The starting design is a nanobody that sits against a secretion protein from Mycobacteriaceae. Its third binding loop, CDR3, runs along a strand of the target, while its other loops and framework cover a neighbouring helix and loops. Every structure here is a model, and every effect on binding comes from a calculation rather than an experiment.

Target: MLSEINATRAASGCGPVAPNPQLTASAARHANDMLRSGVQAHTGSDGSSVVQRVTDAGYTSFEDLGEIVFWANGPGGSPAAAVNWWMNSPGHRAVITDCGMTDAGFSAVRSGSMLTVAGDFAKR

Starting nanobody: QLQLVESGGGLVQAGGSLRLSCTASGSTYSMGWFRQGPGKEREFVAVIMVSSGYTYYVDSVKGRFTISRDNAKNTLYLQMNSLKSEDTAVYYCAATKNDGAIRLYWGKGTRVTVSS

Residues are numbered sequentially along each chain, not by an antibody scheme. In CDR3, I102 and L104 pair their backbones with target E67 and L65, and the G100 backbone hydrogen-bonds to target H42 and H92. The binder's F34 and F44 rest against target V51, while its Y29, Y54 and Y56 hydrogen-bond to target T43, Q52 and D56, respectively. Each step mutates the template, meaning the best nanobody so far.

What does Y54M/N98V do, with one mutation in CDR2 and one in CDR3?

Prediction: The pair is expected to help, and it becomes the template. M54 gives up the tyrosine's hydrogen bond to target Q52 but still lies against target G47. Binder position 98 only grazes target H42, before and after. Elsewhere, binder V47 gains contact with target V51, and binder R103 leaves target A94. The new nonpolar contact may contribute, but neither mutation can be credited alone.

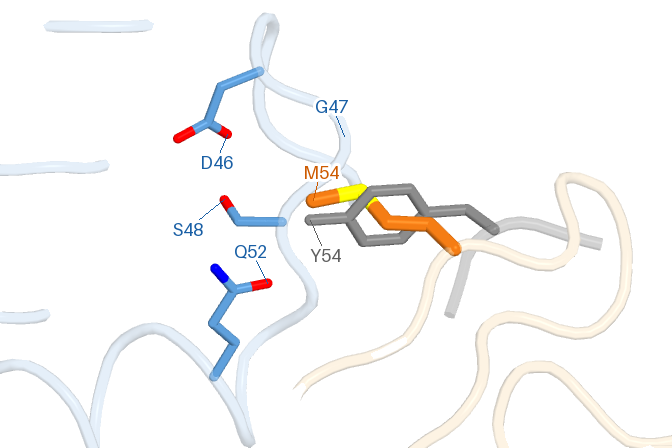
Y54M beside target G47 and Q52, with the old side chain in gray, the new one in orange and target residues in blue. Dashes in these pictures mark polar contacts in a single prediction; only those that persist from model to model count as bonds in the text.

How does Y56F/A101Y fare, removing one hydroxyl and adding a ring to CDR3?

Prediction: It is expected to hurt badly, and the nanobody can no longer be placed reliably. In the template, Y56 hydrogen-bonds to target D56, which phenylalanine cannot do. The small A101 sits against target H92, where a tyrosine may not fit.

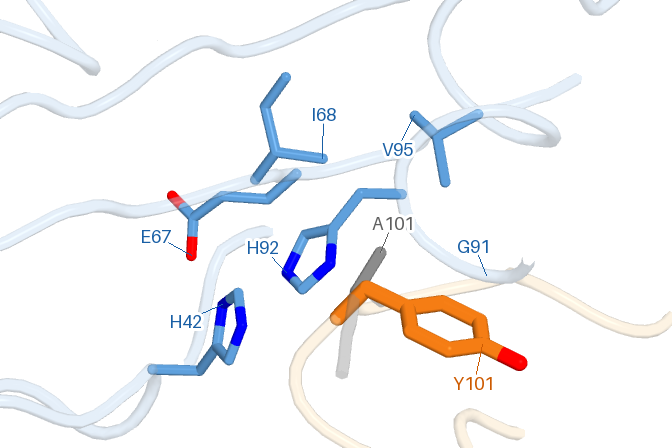
A101Y among target H42, E67, H92 and V95.

What if M54R puts a positive charge in CDR2?

Prediction: The modelled interaction gets weaker, so methionine stays. Arginine keeps the contact with target G47 and even adds a hydrogen bond to the backbone of target D46. The contacts do not explain the loss, though restraining a long, charged side chain may cost more than that bond returns.

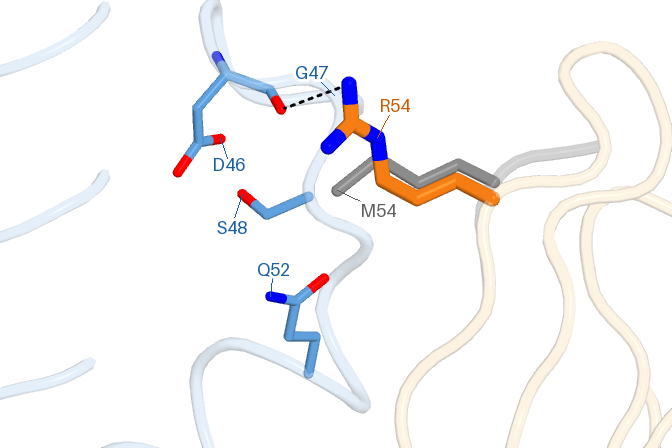
M54R next to target D46, G47 and S48.

What comes of changing CDR3 with D99G/R103Y?

Prediction: A large loss is expected, with no dependable model of the complex. Binder R103 lies against target V95 and forms a salt bridge with target D98, a charge pairing that tyrosine cannot supply. Binder D99 only brushes target G91 and H92, but glycine there could loosen the loop.

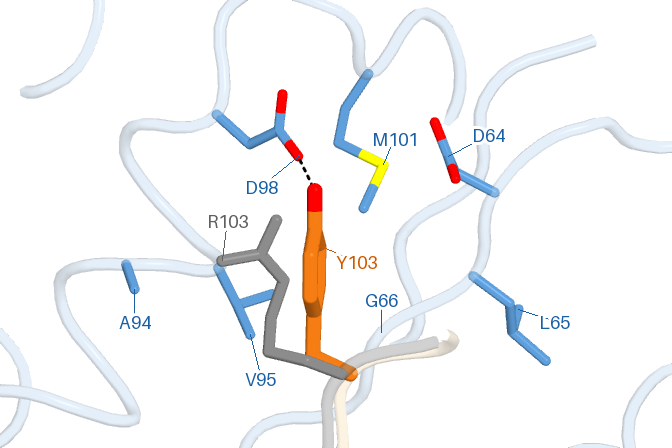
R103Y with target D64, V95 and D98.

And R103K, which keeps the positive charge?

Prediction: This is expected to hurt, and the template keeps arginine. Lysine holds the salt bridge to target D98 and adds one to target D64, while binder Y29 gains contact with target H42. The contact with target V95 disappears, however. Charge alone seems insufficient, and arginine's broad, flat tip may suit this site better.

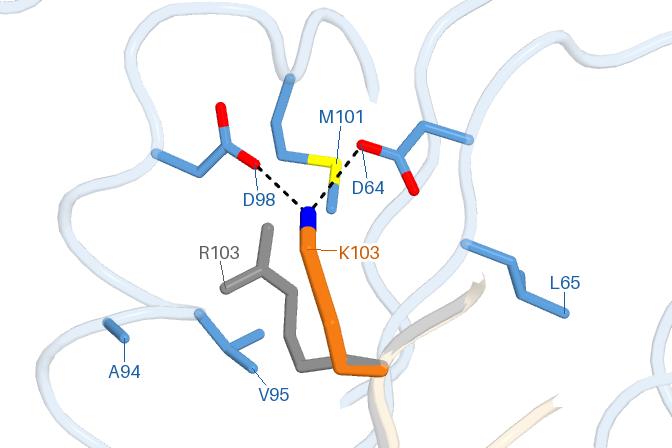
R103K near target D64, V95 and D98.

What happens when the lysine comes as part of M54Y/D99N/R103K?

Prediction: The modelled interaction gets much weaker, and no convincing binding arrangement emerges. Tyrosine returns to the position beside target G47, and lysine replaces the arginine facing target D98. Each has appeared in a design that still docked, so suspicion falls on D99N or on the combination.

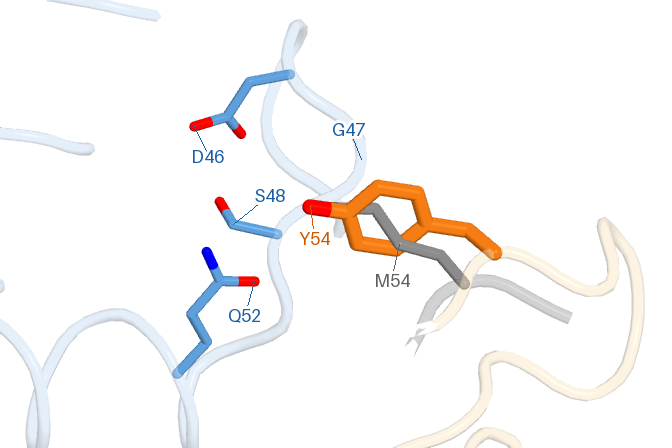
M54Y alongside target G47 and Q52.

What does I102L do by moving a branch of one CDR3 side chain?

Prediction: Binding is predicted to weaken. Leucine keeps the backbone pairing with target E67 and still touches target H42 and V50, but it no longer nestles against E67. Binder G100 also loses its hydrogen bond to target H42. New contacts from binder Y29, M49 and V98 do not compensate, suggesting that isoleucine's shape helps seat the loop.

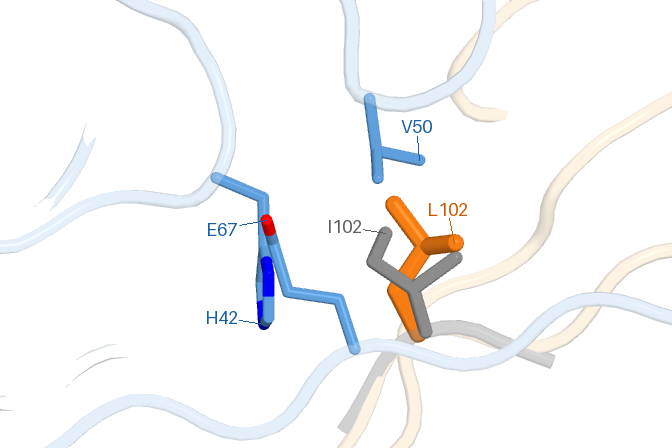
I102L with target H42, V50 and E67.

How does CDR3 respond to the larger side chains of V98L/G100Y?

Prediction: The pair is expected to hurt severely, leaving the nanobody's position uncertain. Binder V98 hardly reaches target H42, whereas G100 bonds through its backbone to both target H42 and H92. Glycine needs little room and permits unusual backbone angles, so its replacement is the likelier cause.

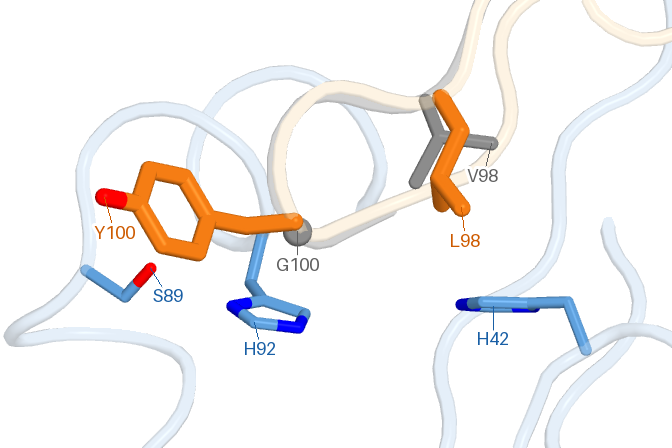
G100Y and V98L near target H42, S89 and H92.

What about the polar residues of Y56T/A101Q/I102H?

Prediction: The modelled interaction is far weaker, with no trustworthy complex to inspect. The mutations remove the ring lying against target Q52 and D56, lengthen the side chain beside target H92, and put a polar ring where isoleucine meets target V50. Any of these could contribute.

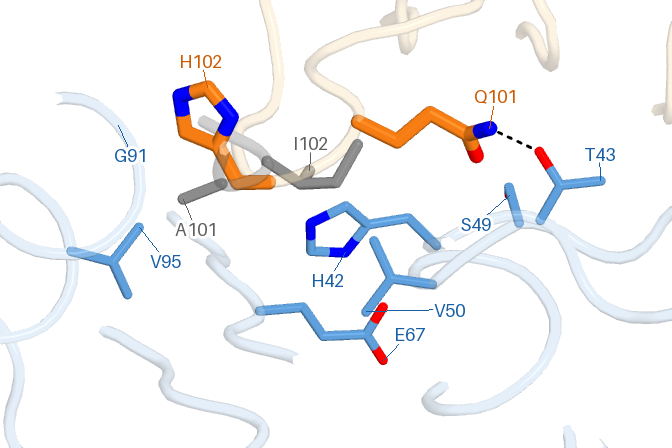
I102H and A101Q among target H42, V50, E67 and V95.

Where does Y29T/Y56N/A101D lead?

Prediction: It leads to a steep drop in expected binding, and the model settles on no clear placement. Shorter side chains at binder positions 29 and 56 may fail to reach target T43 and D56. Aspartate also brings a charge to the spot where alanine fits against target H92, and burying a charge is often costly.

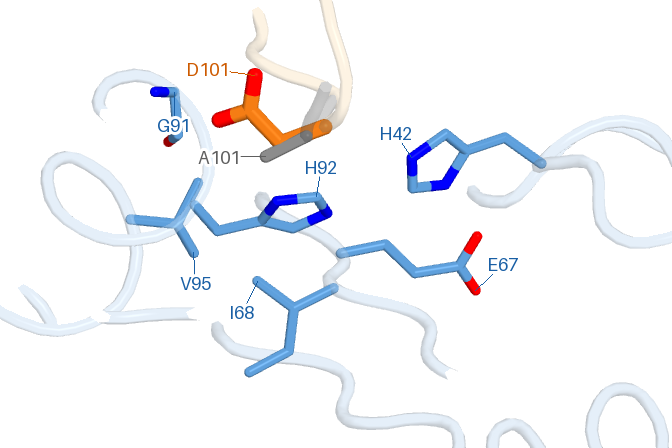
A101D beside target E67, H92 and V95.

What is the effect of M54Y/D99N/R103L, which neutralizes two CDR3 charges?

Prediction: It is expected to hurt greatly, again without a reliable arrangement. Leucine cannot replace arginine's salt bridge to target D98. Yet M54Y/D99N also fares badly alongside lysine, so the missing positive charge may be only part of the story.

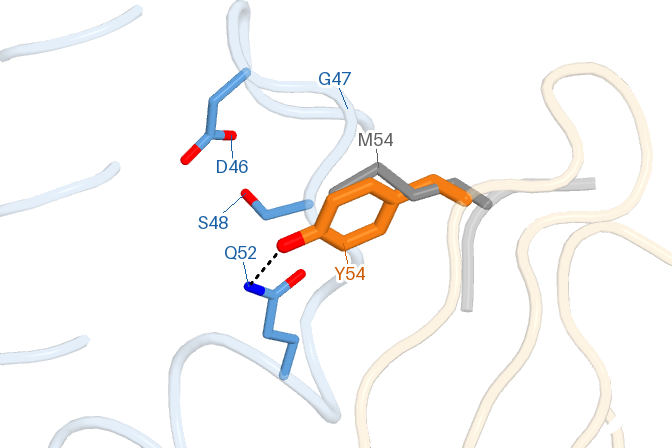
M54Y with target D46, G47 and Q52.

What happens when L104F places an aromatic ring late in CDR3?

Prediction: The modelled interaction gets stronger, and this design becomes the template. Phenylalanine preserves the backbone pairing with target L65 and the packing against target F62 and L65, while trading contact with target D64 for target V51. Binder F34, W106 and Y29 gain contacts with target V51, F62 and H42, respectively. Binder F44 loses a backbone hydrogen bond to target T60, and binder V47 slips off target V51. On balance, the larger ring appears to fill this hydrophobic patch better.

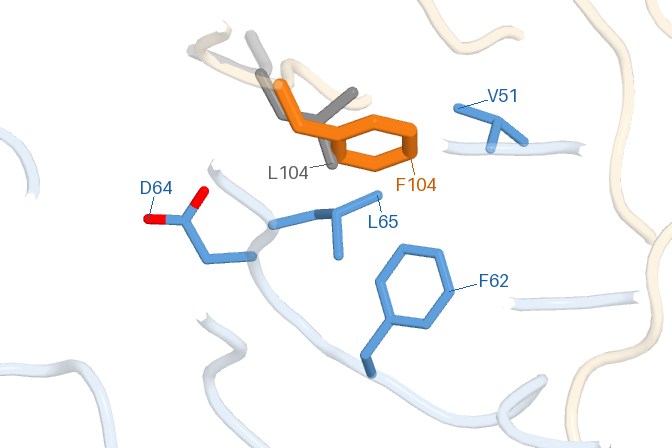
L104F among target V51, F62, D64 and L65.

How does Y29Q/V47L/Y56H, entirely outside CDR3, play out?

Prediction: The trio is expected to help, and all three mutations join the template. Binder L47 reaches target V51, where the shorter valine only skimmed target S49. Q29 keeps a hydrogen bond to target T43, but loses the one to its backbone and the contact with target H42. H56 stays against target Q52 without bonding to target D56, so that bond is evidently dispensable here. Binder F44 also leaves target V51. Leucine's added reach is a plausible source of the gain, though it is not tested alone.

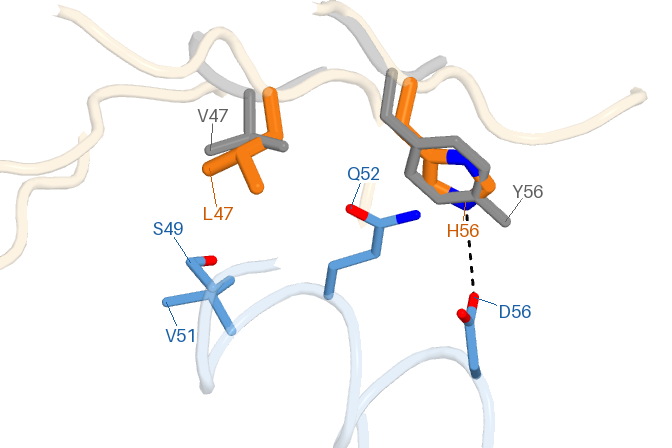
Y56H and V47L with target S49, V51, Q52 and D56.

What follows from L47H/G100N, in the framework and CDR3?

Prediction: The modelled interaction weakens. Binder H47 stays against target V51 and adds a hydrogen bond to target S49, and N100 keeps the backbone bonds to target H42 and H92. Binder M49 gains contact with target T43, while binder E41 loses its packing against target S61. These changes do not clearly explain the result. A polar ring on a nonpolar patch, or strain from replacing glycine, might.

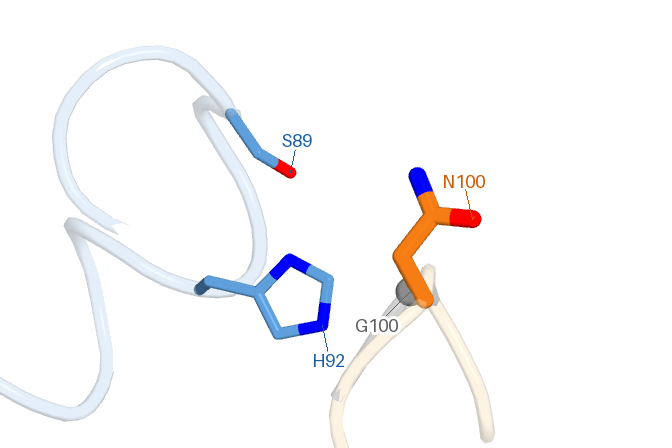
G100N near target S89 and H92.

What if M54Q/I102S swaps two nonpolar side chains for polar ones?

Prediction: Expect it to hurt a great deal. Serine retains the backbone pairing with target E67 and the contact with target H42, but loses the packing against target V50 and E67. Q54 only skims target D46 and G47. New contacts from binder S30, M49 and V98 do not rescue the design. As with I102L, backbone pairing seems to need a well-fitting side chain behind it, although M54Q may share the blame.

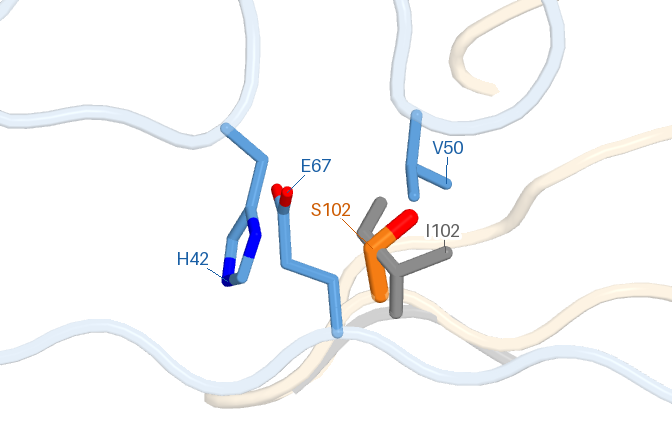
I102S beside target H42, V50 and E67.

What does G100L do on its own?

Prediction: The modelled interaction gets much weaker, so glycine stays. The backbone hydrogen bonds to target H42 and H92 survive, and the contacts offer no explanation. Together with the tyrosine and asparagine variants, this suggests that the loop needs glycine's small size or backbone freedom.

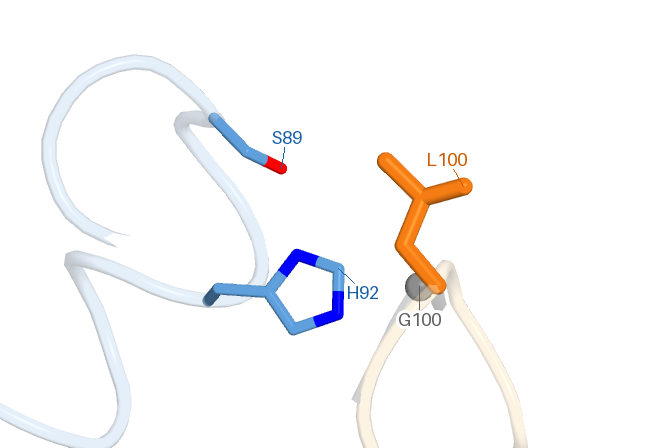
G100L next to target S89 and H92.

The best design overall carries Y29Q/V47L/Y54M/Y56H/N98V/L104F. Its interface is modelled with confidence, and its predicted interaction is far stronger than that of the starting design.

Final nanobody: QLQLVESGGGLVQAGGSLRLSCTASGSTQSMGWFRQGPGKEREFVALIMVSSGMTHYVDSVKGRFTISRDNAKNTLYLQMNSLKSEDTAVYYCAATKVDGAIRFYWGKGTRVTVSS

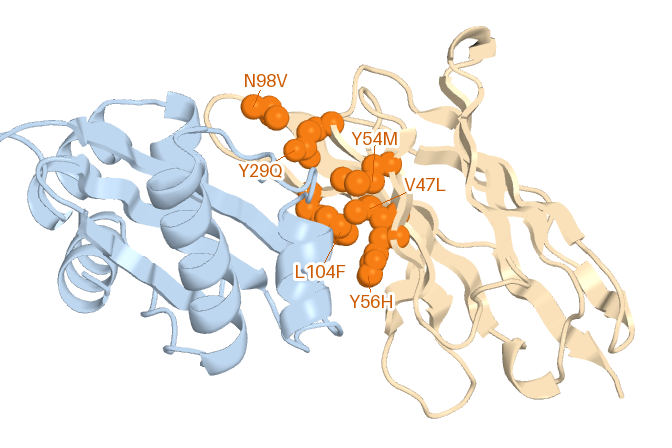
The whole final complex, with the target in pale blue, the binder in pale orange and the mutated side chains as orange spheres.

So what does this target want? The predictions favor a CDR3 that pairs its backbone with target L65 and E67 and supports that pairing with well-shaped hydrophobic side chains: isoleucine at binder position 102, against target V50, and phenylalanine at 104, against target V51 and F62. Binder F34, L47 and W106 complete that nonpolar cover.

Near target H42 and H92, they favor glycine at binder position 100 and probably a small residue at 101, though alanine is only ever replaced alongside other mutations. Arginine is preferred at 103, where it ends up bridging to target D64 and D98. Lysine makes the same bridges, so the reason for the preference remains uncertain. Methionine is the best-supported choice at 54, while 29 and 56 accept glutamine and histidine in the company of L47.

The predictions argue against bulk at binder position 100, polar or differently branched residues at 102 and, more tentatively, replacing binder D99. They also warn against choosing a mutation just because it adds a hydrogen bond or salt bridge, since several that do so weaken the modelled interaction.